Q: What surface of the target does this binder cover?

A: A largely nonpolar patch of prolines and phenylalanines, bordered by an arginine and the chain's C-terminal tail, on a DUF985 domain-containing protein from Actinomycetota. Every structure and outcome here comes from computer prediction, with nothing measured in a lab.

Q: The target sequence is: MDEIAEIAARYGLEPLPVEGGLFRRTWAGPADETGRPAGSAIIALFAAGELFSAMHRLPIDEVWHFYQGDPLELLLLGPEDARVVTLGPSLVQTVVPAGTWMGAAVAPGGRWSLCGTTMAPGFMPSDYEGGDADDLCARYPSMADRIRALCRPEAPLRFDA

The starting minibinder, 63 residues long, is: NIVKQIFKWAFLFLDEQKDQVYFLEKVLKKSKFSEKERKEFEKYLKELKENPPELRKKIFANQ

Co-folded model of the target and the binder:
């Protein structure tokens, strides 16, 4: 799609393996002795089809920012509840608490959503815990169809560090 | 291929080679790879230490 390619070129976005979408890390603060940045920021582009954020969990709060485009639906699976938060012009920012399973896709009928995320302290690759569709559906049966739409056929990526 | 994806993540999220190597060595030590995956990982890790630009080109070749 010409528009998606134009946006990707404008912001230097590349495919994010595993999680998905097109992204670039735009900032990382000074790293501590373990290599963890003081904070981090990304720009991300999601679109219809395969350009969604697959279900995953992080051990640090992540702030999502809506910048432009069609609304983005964020599926959030917490210890007590399951909900959908729609980012768009009416809600441009939300915090995903540490330990919350999350996945995101452009709202039905939309073409693309330009978003960003920030974290403090910053993201490290070892933080990423990919969600297993069967496990999540068993834990959150009311969201099973949404969960499966936000999981990839490959085994989830996890780092046990 | 999970091994390539892990190396892509190192390049995308870590700027310094020393941090990339540190992360990847921890992954190799702690992950439950098949014998084939472990050998591929070790091969890429050696290549990263010897010729980082060539490995990066190889890892991202099908973007």
């Amino acid at each position: 799609m010409d528009e998606i390619a134009e946006i990707a070129a404008r912001y230097g976005l590349e495919p994010l393996p595993v999680e998905g979408g097109l992204f670039r890390r735009t900032w990382a603060g000074p790293a501590d002795e373990t290599g963890r940045p003081a904070g981090s920021a990304i720009i991300a582009l999601f679109a219809a089809g395969e350009l969604f954020s697959a279900m995953h969990r992080l051990p640090i709060d992540e702030v999502w920012h809506f910048y432009q485009g069609d609304p983005l639906e964020l599926l959030l699976l917490g210890p007590e509840d399951a909900r959908v938060v729609t980012l768009g012009p009416s809600l441009v920012q939300t915090v995903v608490p540490a330990g919350t399973w999350m996945g995101a896709a452009v709202a039905p009928g939309g073409r693309w959503s330009l978003c960003g995320t920030t974290m403090a302290p910053g993201f490290m690759p070892s933080d990423y815990e990919g969600g297993d569709a069967d496990d999540l559906c068993a834990r959150y049966p009311s969201m099973a169809d949404r969960i499966r739409a936000l999981c990839r056929p490959e085994a989830p990526l996890r780092f046990d560090a | 291929n999970i091994v390539k994806q892990i190396f892509k993540w190192a390049f995308l999220f870590l700027d310094e080679q020393k941090d990339q190597v540190y992360f990847l060595e921890k992954v190799l030590k702690k992950s439950k790879f098949s014998e084939k995956e472990r050998k591929e990982f070790e091969k890429y890790l050696k290549e990263l230490k010897e010729n980082p630009p060539e490995l990066r080109k190889k890892i991202f070749a099908n973007q």

What happens with F23→I? The binder's F23, in its second helix, rests against target P125, S126 and F159.

A: The modelled interface deteriorates sharply. The mutant cannot be placed reliably, so its contacts are unknown. Isoleucine may lack the reach and flat face of the ring.

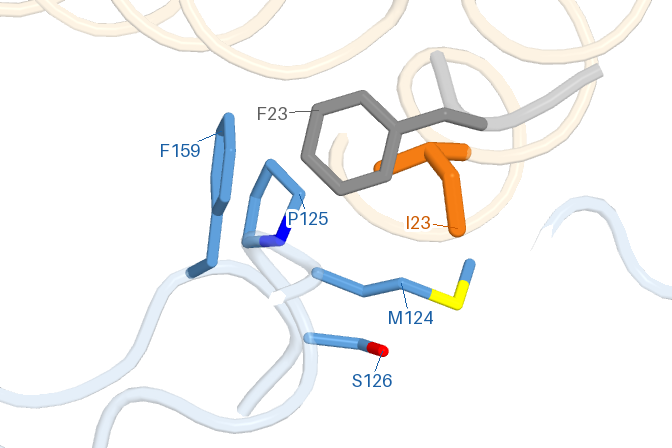
Binder F23→I near target P125, S126 and F159, with the old side chain gray, the new one orange and target residues blue. These views use one predicted model apiece and draw its polar contacts as dashes; only those that persist from model to model count as bonds in the text.

Q: What about W9→M in the first helix? The tryptophan touches target L16, P17, V18, F123, P125, Y128, L157 and F159, and hydrogen-bonds to the P17 backbone.

A: The modelled interface improves greatly, and this mutant becomes the baseline, the design that further changes build on. Methionine keeps target P17, F123, P125 and F159. Binder L14 gains target M124, while binder Q5 loses target P17. A slim, flexible chain probably settles among these rings more comfortably, despite touching less.

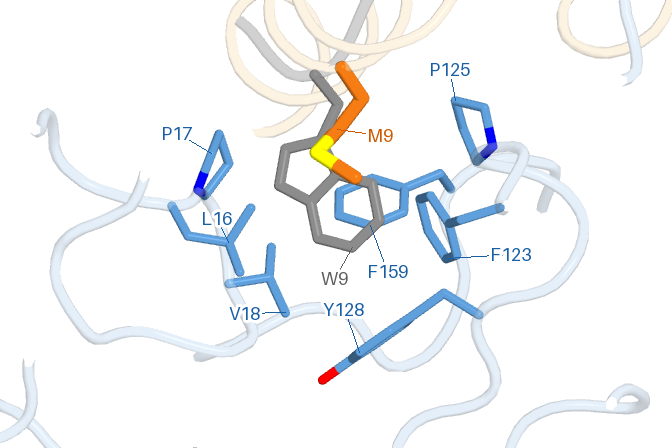
Binder W9→M among target P17, F123, P125 and F159.

Q: Binder L14, in the loop after that helix, now lies against target M124 and P125. How does L14→S fare?

A: There is a large deterioration in the modelled interface, and no dependable binding arrangement emerges. A small polar serine is probably a poor cover for methionine and proline.

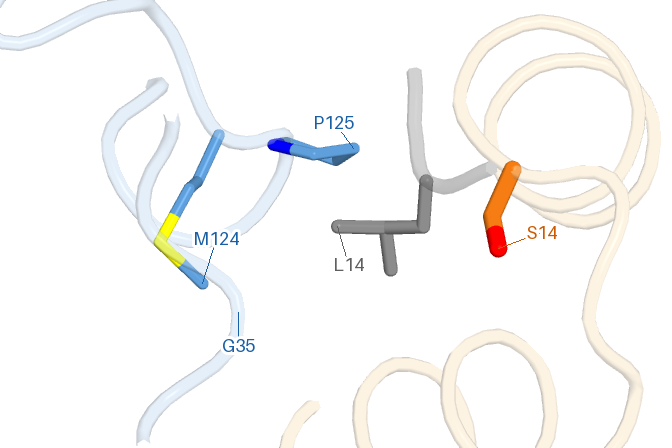
Binder L14→S beside target G35, M124 and P125.

Q: And S31→L? This serine, in the loop after the second helix, only grazes target D160 and A161.

A: The modelled interface holds about level, so the baseline keeps serine. Leucine merely brushes target L157, R158 and F159, apparently finding nowhere to bury itself. Binder I2 and Q5 gain target L157 and P17 respectively, and binder K30 forms a salt bridge with target D160, without net benefit.

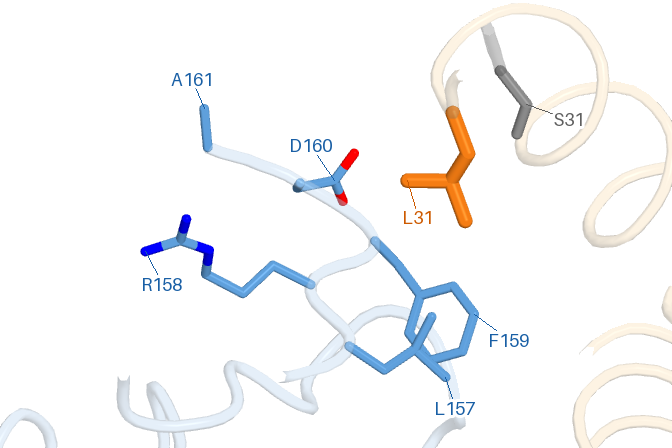
Binder S31→L along the target tail from L157 to A161.

Q: Binder M9 sits among target P17, F123, P125 and F159. What does M9→I do?

A: It makes the modelled interface deteriorate badly. Isoleucine keeps the other partners but loses target F123. Binder L14 also loses target M124, though binder Q5 regains target P17. A shorter chain that branches near the backbone probably cannot reach as deeply.

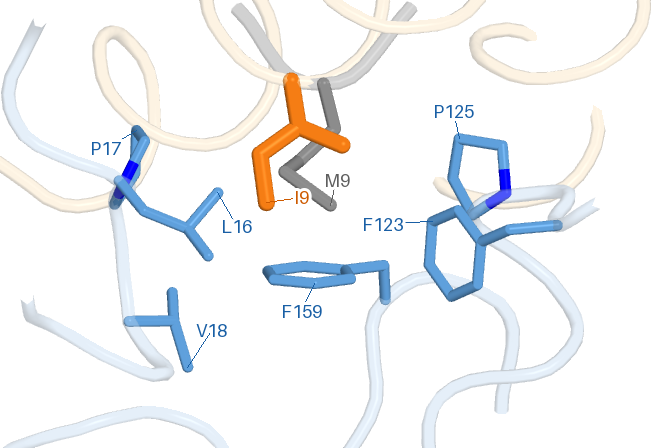
Binder M9→I among target P17, F123, P125 and F159.

Q: What about L14→V, where the leucine touches target M124 and P125?

A: The modelled interface improves, and V14 joins M9 in the baseline. Valine keeps target M124 and gives up P125, while binder Y22 gains target T34. Unlike serine, it trims the side chain while staying nonpolar, which may let the neighbouring helix settle better.

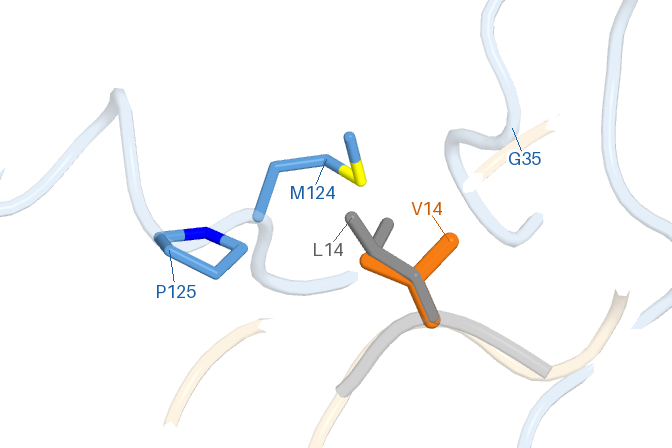
Binder L14→V beside target G35, M124 and P125.

Q: Binder Q5, in the first helix, only skims target P17, V18 and F159. What follows from Q5→G?

A: A steep deterioration of the modelled interface. Glycine hardly reaches target P17, and binder V14 loses target M124. With so little direct contact at stake, the likelier cause is glycine's flexibility, which tends to destabilize helices.

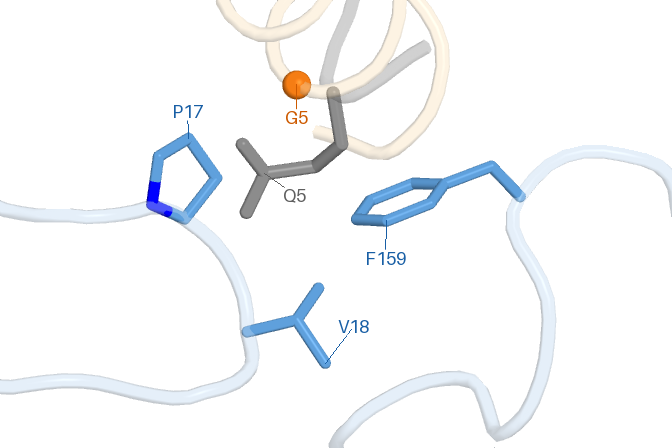
Binder Q5→G near target P17, V18 and F159.

Q: With V14 in place, what does M9→W do? The methionine contacts target P17, F123, P125 and F159.

A: The modelled interface deteriorates heavily. Tryptophan adds target L16, V18 and Y128 and the hydrogen bond to P17, and binder Q5 gains contacts too. However, binder L12 loses target P17, binder Y22 loses target T34, and binder V14 shifts from target M124 to P125. The bulky ring seems to win its contacts at the expense of the surrounding fit.

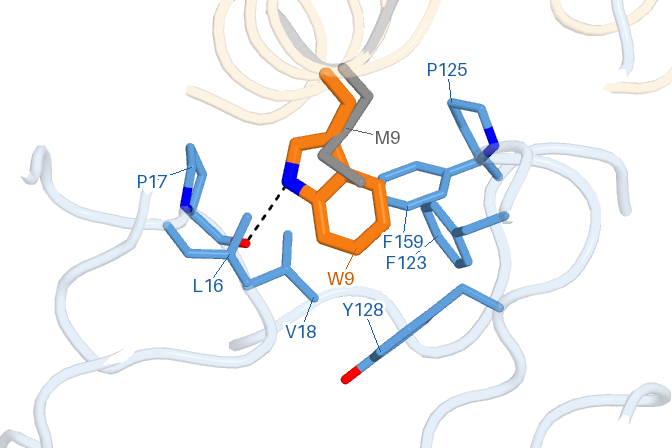
Binder M9→W among target L16, P17, V18, F123 and Y128.

Q: How about Q5→V, replacing the glutamine that lightly touches target P17, V18 and F159?

A: The modelled interface is essentially unchanged, and Q5 stays. Valine leans on target F159, while binder F33 loses target A161, so the effects may cancel. Glutamine itself appears dispensable, even though glycine is a poor substitute.

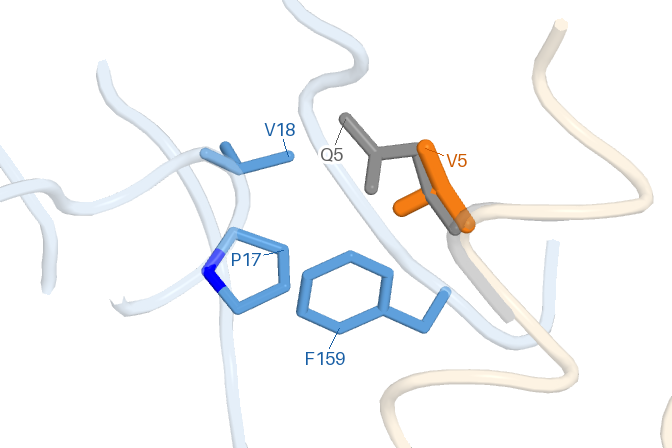
Binder Q5→V near target P17, V18 and F159.

Q: Next along the helix, binder I6 presses on target F159. What happens with I6→A?

A: Here the modelled interface deteriorates. Alanine still touches target F159, and binder F23 and V27 now meet that ring too. Binder V27 loses target D160, binder F33 loses target A161, and binder V14 moves from target M124 to P125. Removing bulk may force a less favorable repacking.

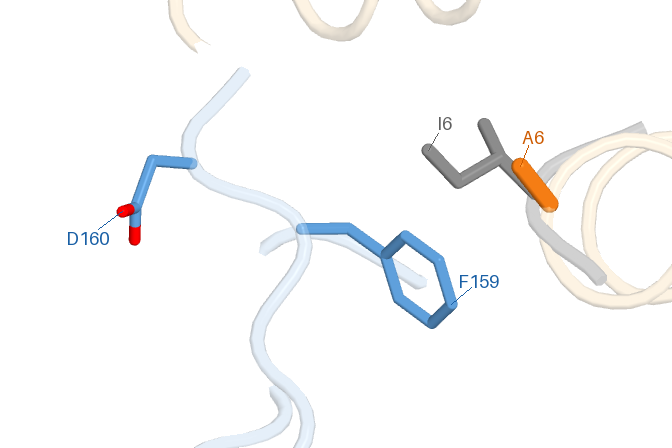
Binder I6→A beside target F159 and D160.

Q: Binder V27, in the second helix, lies against target D160. How does V27→R turn out?

A: The modelled interface deteriorates severely. Arginine touches target F159 and D160 but forms no salt bridge. Binder Q5 gains target P17, and binder V14 loses target M124. A long, charged side chain probably crowds this spot with no charge pairing to compensate.

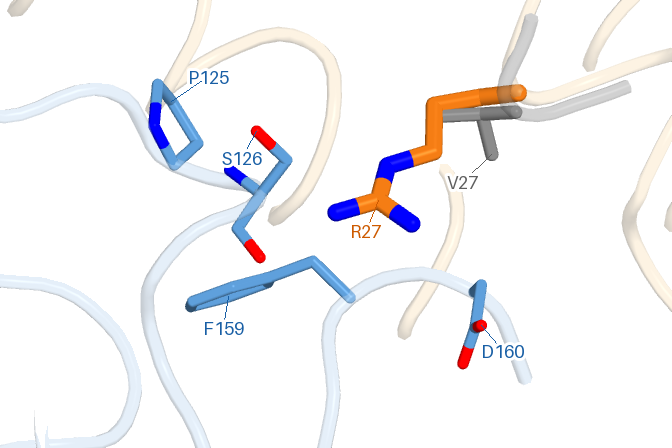
Binder V27→R near target P125, F159 and D160.

Q: And S31→R, at the serine that scarcely reaches target D160 and A161?

A: This change improves the modelled interface, so R31 enters the baseline. Arginine hydrogen-bonds to the backbone of target R158 and A161 and rests against A161, which binder F33 no longer touches. Its length and several hydrogen-bond donors likely suit the tail's exposed backbone oxygens.

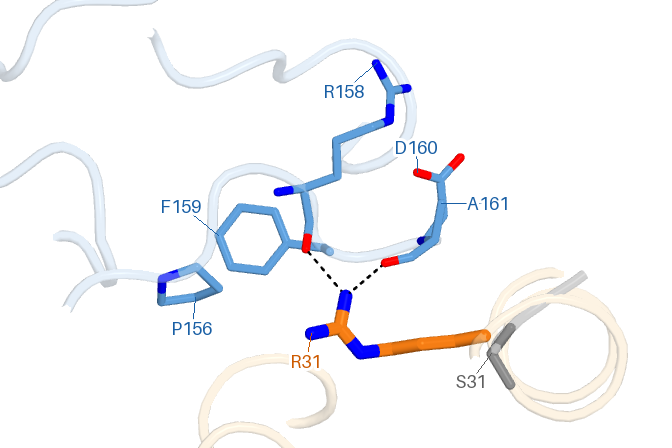
Binder S31→R beside target R158, D160 and A161.

Q: What does R31→Q do, given those bonds to target R158 and A161?

A: The modelled interface deteriorates greatly. Glutamine keeps the bond to target R158 but loses A161. Binder Y22 and V27 lose target T34 and D160, although binder V14 and F23 gain target P125 and S126, respectively. The shorter, neutral side chain seems unable to hold both points on the tail.

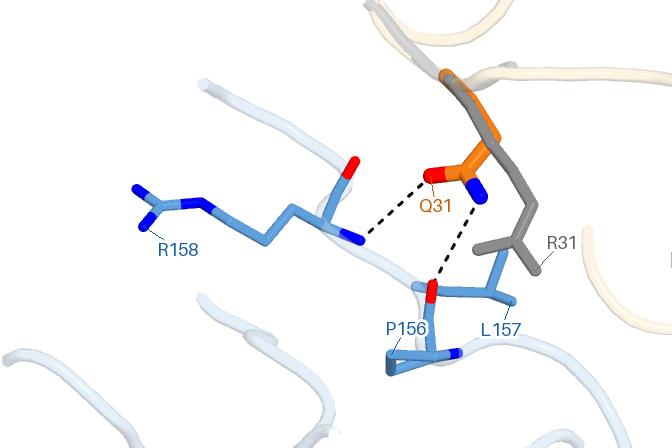
Binder R31→Q near target P156, L157 and R158, with the old binder laid onto the new pose.

Q: What about M9→F, at the methionine surrounded by target P17, F123, P125 and F159?

A: In this mutant the modelled interface deteriorates sharply. Phenylalanine adds target V18, Y128 and L157 but misses F123. Binder V14 and V27 gain contacts, while binder Y22 loses target T34. As with tryptophan, a rigid ring probably alters how the binder sits.

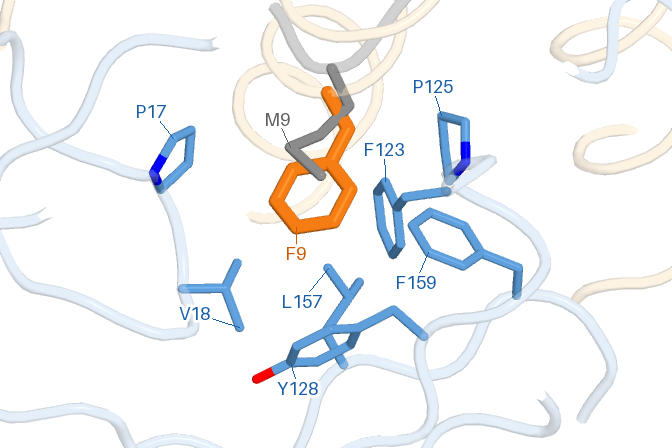
Binder M9→F among target V18, F123, Y128 and L157.

Q: Binder R31 bonds to the backbone of target R158 and A161. What comes of R31→G?

A: A large deterioration in the modelled interface. Glycine makes only glancing contact with target A161, while binder F23 gains target S126. Losing the hydrogen bonds, and perhaps loosening the binder's loop, is the likely cost.

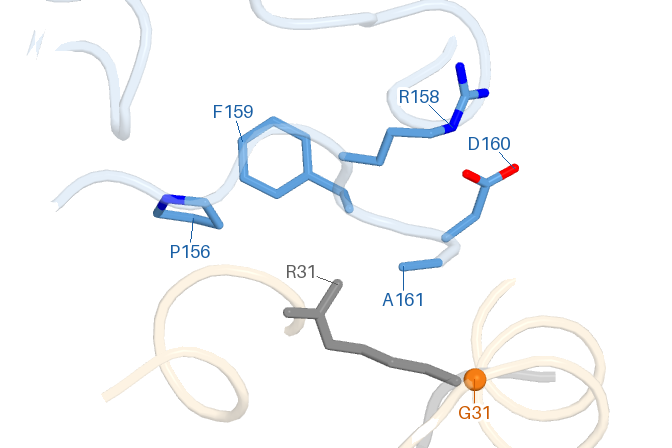
Binder R31→G beside target R158, D160 and A161.

Q: And M9→V, where methionine meets target P17, F123, P125 and F159?

A: The modelled interface deteriorates by a wide margin. Valine retains target P17, P125 and F159 but not F123, and binder Y22 loses target T34. Like isoleucine, it is nonpolar but probably too short.

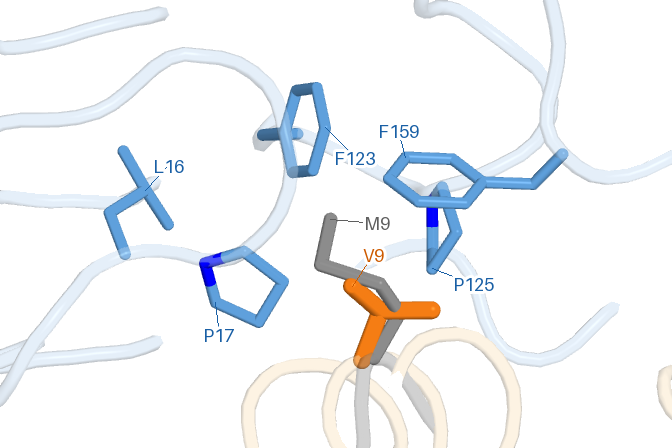
Binder M9→V among target P17, F123, P125 and F159.

Q: In this baseline, binder F23 rests on target P125. How does F23→V fare?

A: It causes the modelled interface to deteriorate steeply. Valine touches target F159 instead of P125. Aromatic rings stack well on proline, which may explain why neither valine nor isoleucine substitutes here.

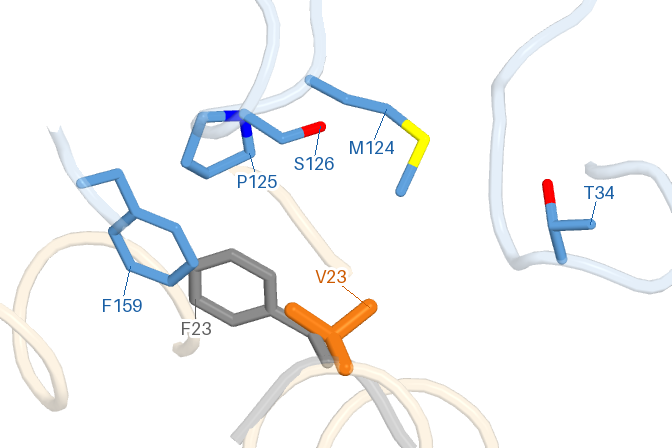
Binder F23→V near target P125, S126 and F159.

Q: Binder K30, at the end of the second helix, just brushes target D160. What about K30→Y?

A: The modelled interface deteriorates drastically, leaving no trustworthy placement of the binder. Lysine's faint contact does not explain so large an effect, though its positive charge may matter near the acidic end of the target.

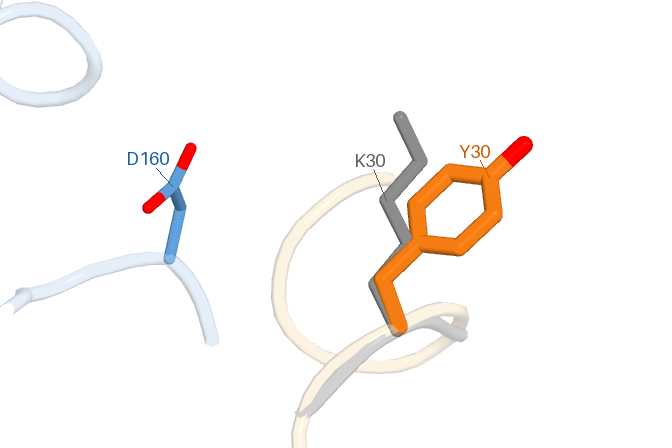
Binder K30→Y near target D160, with the mutant laid onto the earlier design's pose.

Q: What happens with I6→V, at the isoleucine lying on target F159?

A: The modelled interface stays much the same, and the baseline keeps I6. Valine still meets target F159, and binder F13 gains packing against target R25. Valine apparently preserves enough bulk where alanine does not.

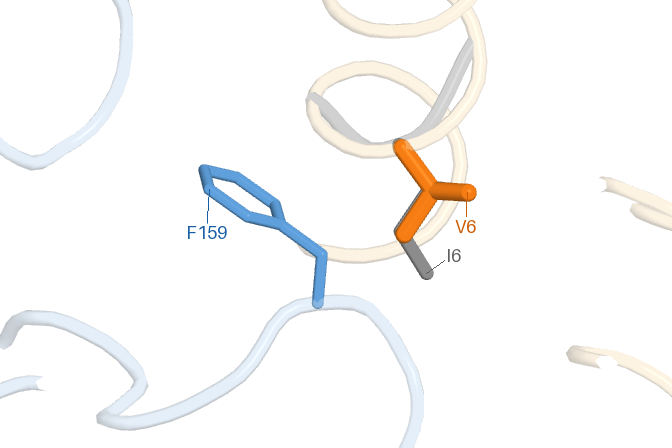
Binder I6→V beside target F159.

Q: Which design comes out best overall?

A: The one carrying W9→M/L14→V/S31→R, whose modelled interface is confidently predicted and greatly improved over the start. Its sequence is: NIVKQIFKMAFLFVDEQKDQVYFLEKVLKKRKFSEKERKEFEKYLKELKENPPELRKKIFANQ

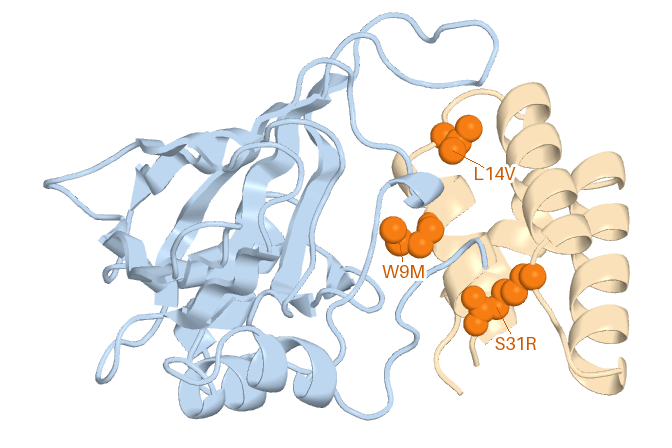
The whole final complex, with the target pale blue, the binder pale orange and the side chains of W9→M/L14→V/S31→R as orange spheres.

Q: So what does this target want from a binder?

A: The predictions favor a closely fitted nonpolar core with polar anchors at its edges. At binder position 9, that means a slender methionine reaching target F123 between P17, P125 and F159. Position 23 favors an aromatic ring against target P125, position 6 isoleucine or valine against target F159, and position 14 a compact nonpolar residue. At position 31, arginine is favored for bonding to the backbone of the target's tail.

Other binder residues contribute contacts, although no mutant tests them. L12 lies on target P17 and F23, F13 sits among target L16, F23, F123 and P125, and D15 forms a salt bridge with target R25.

In the binder, the predictions disfavor rings or short branched chains at 9, branched replacements for the ring at 23, glycine at 5, alanine at 6, serine at 14, arginine at 27, tyrosine at 30, and glutamine or glycine at 31. They favor a side chain that fits its site over one that simply touches more of the target.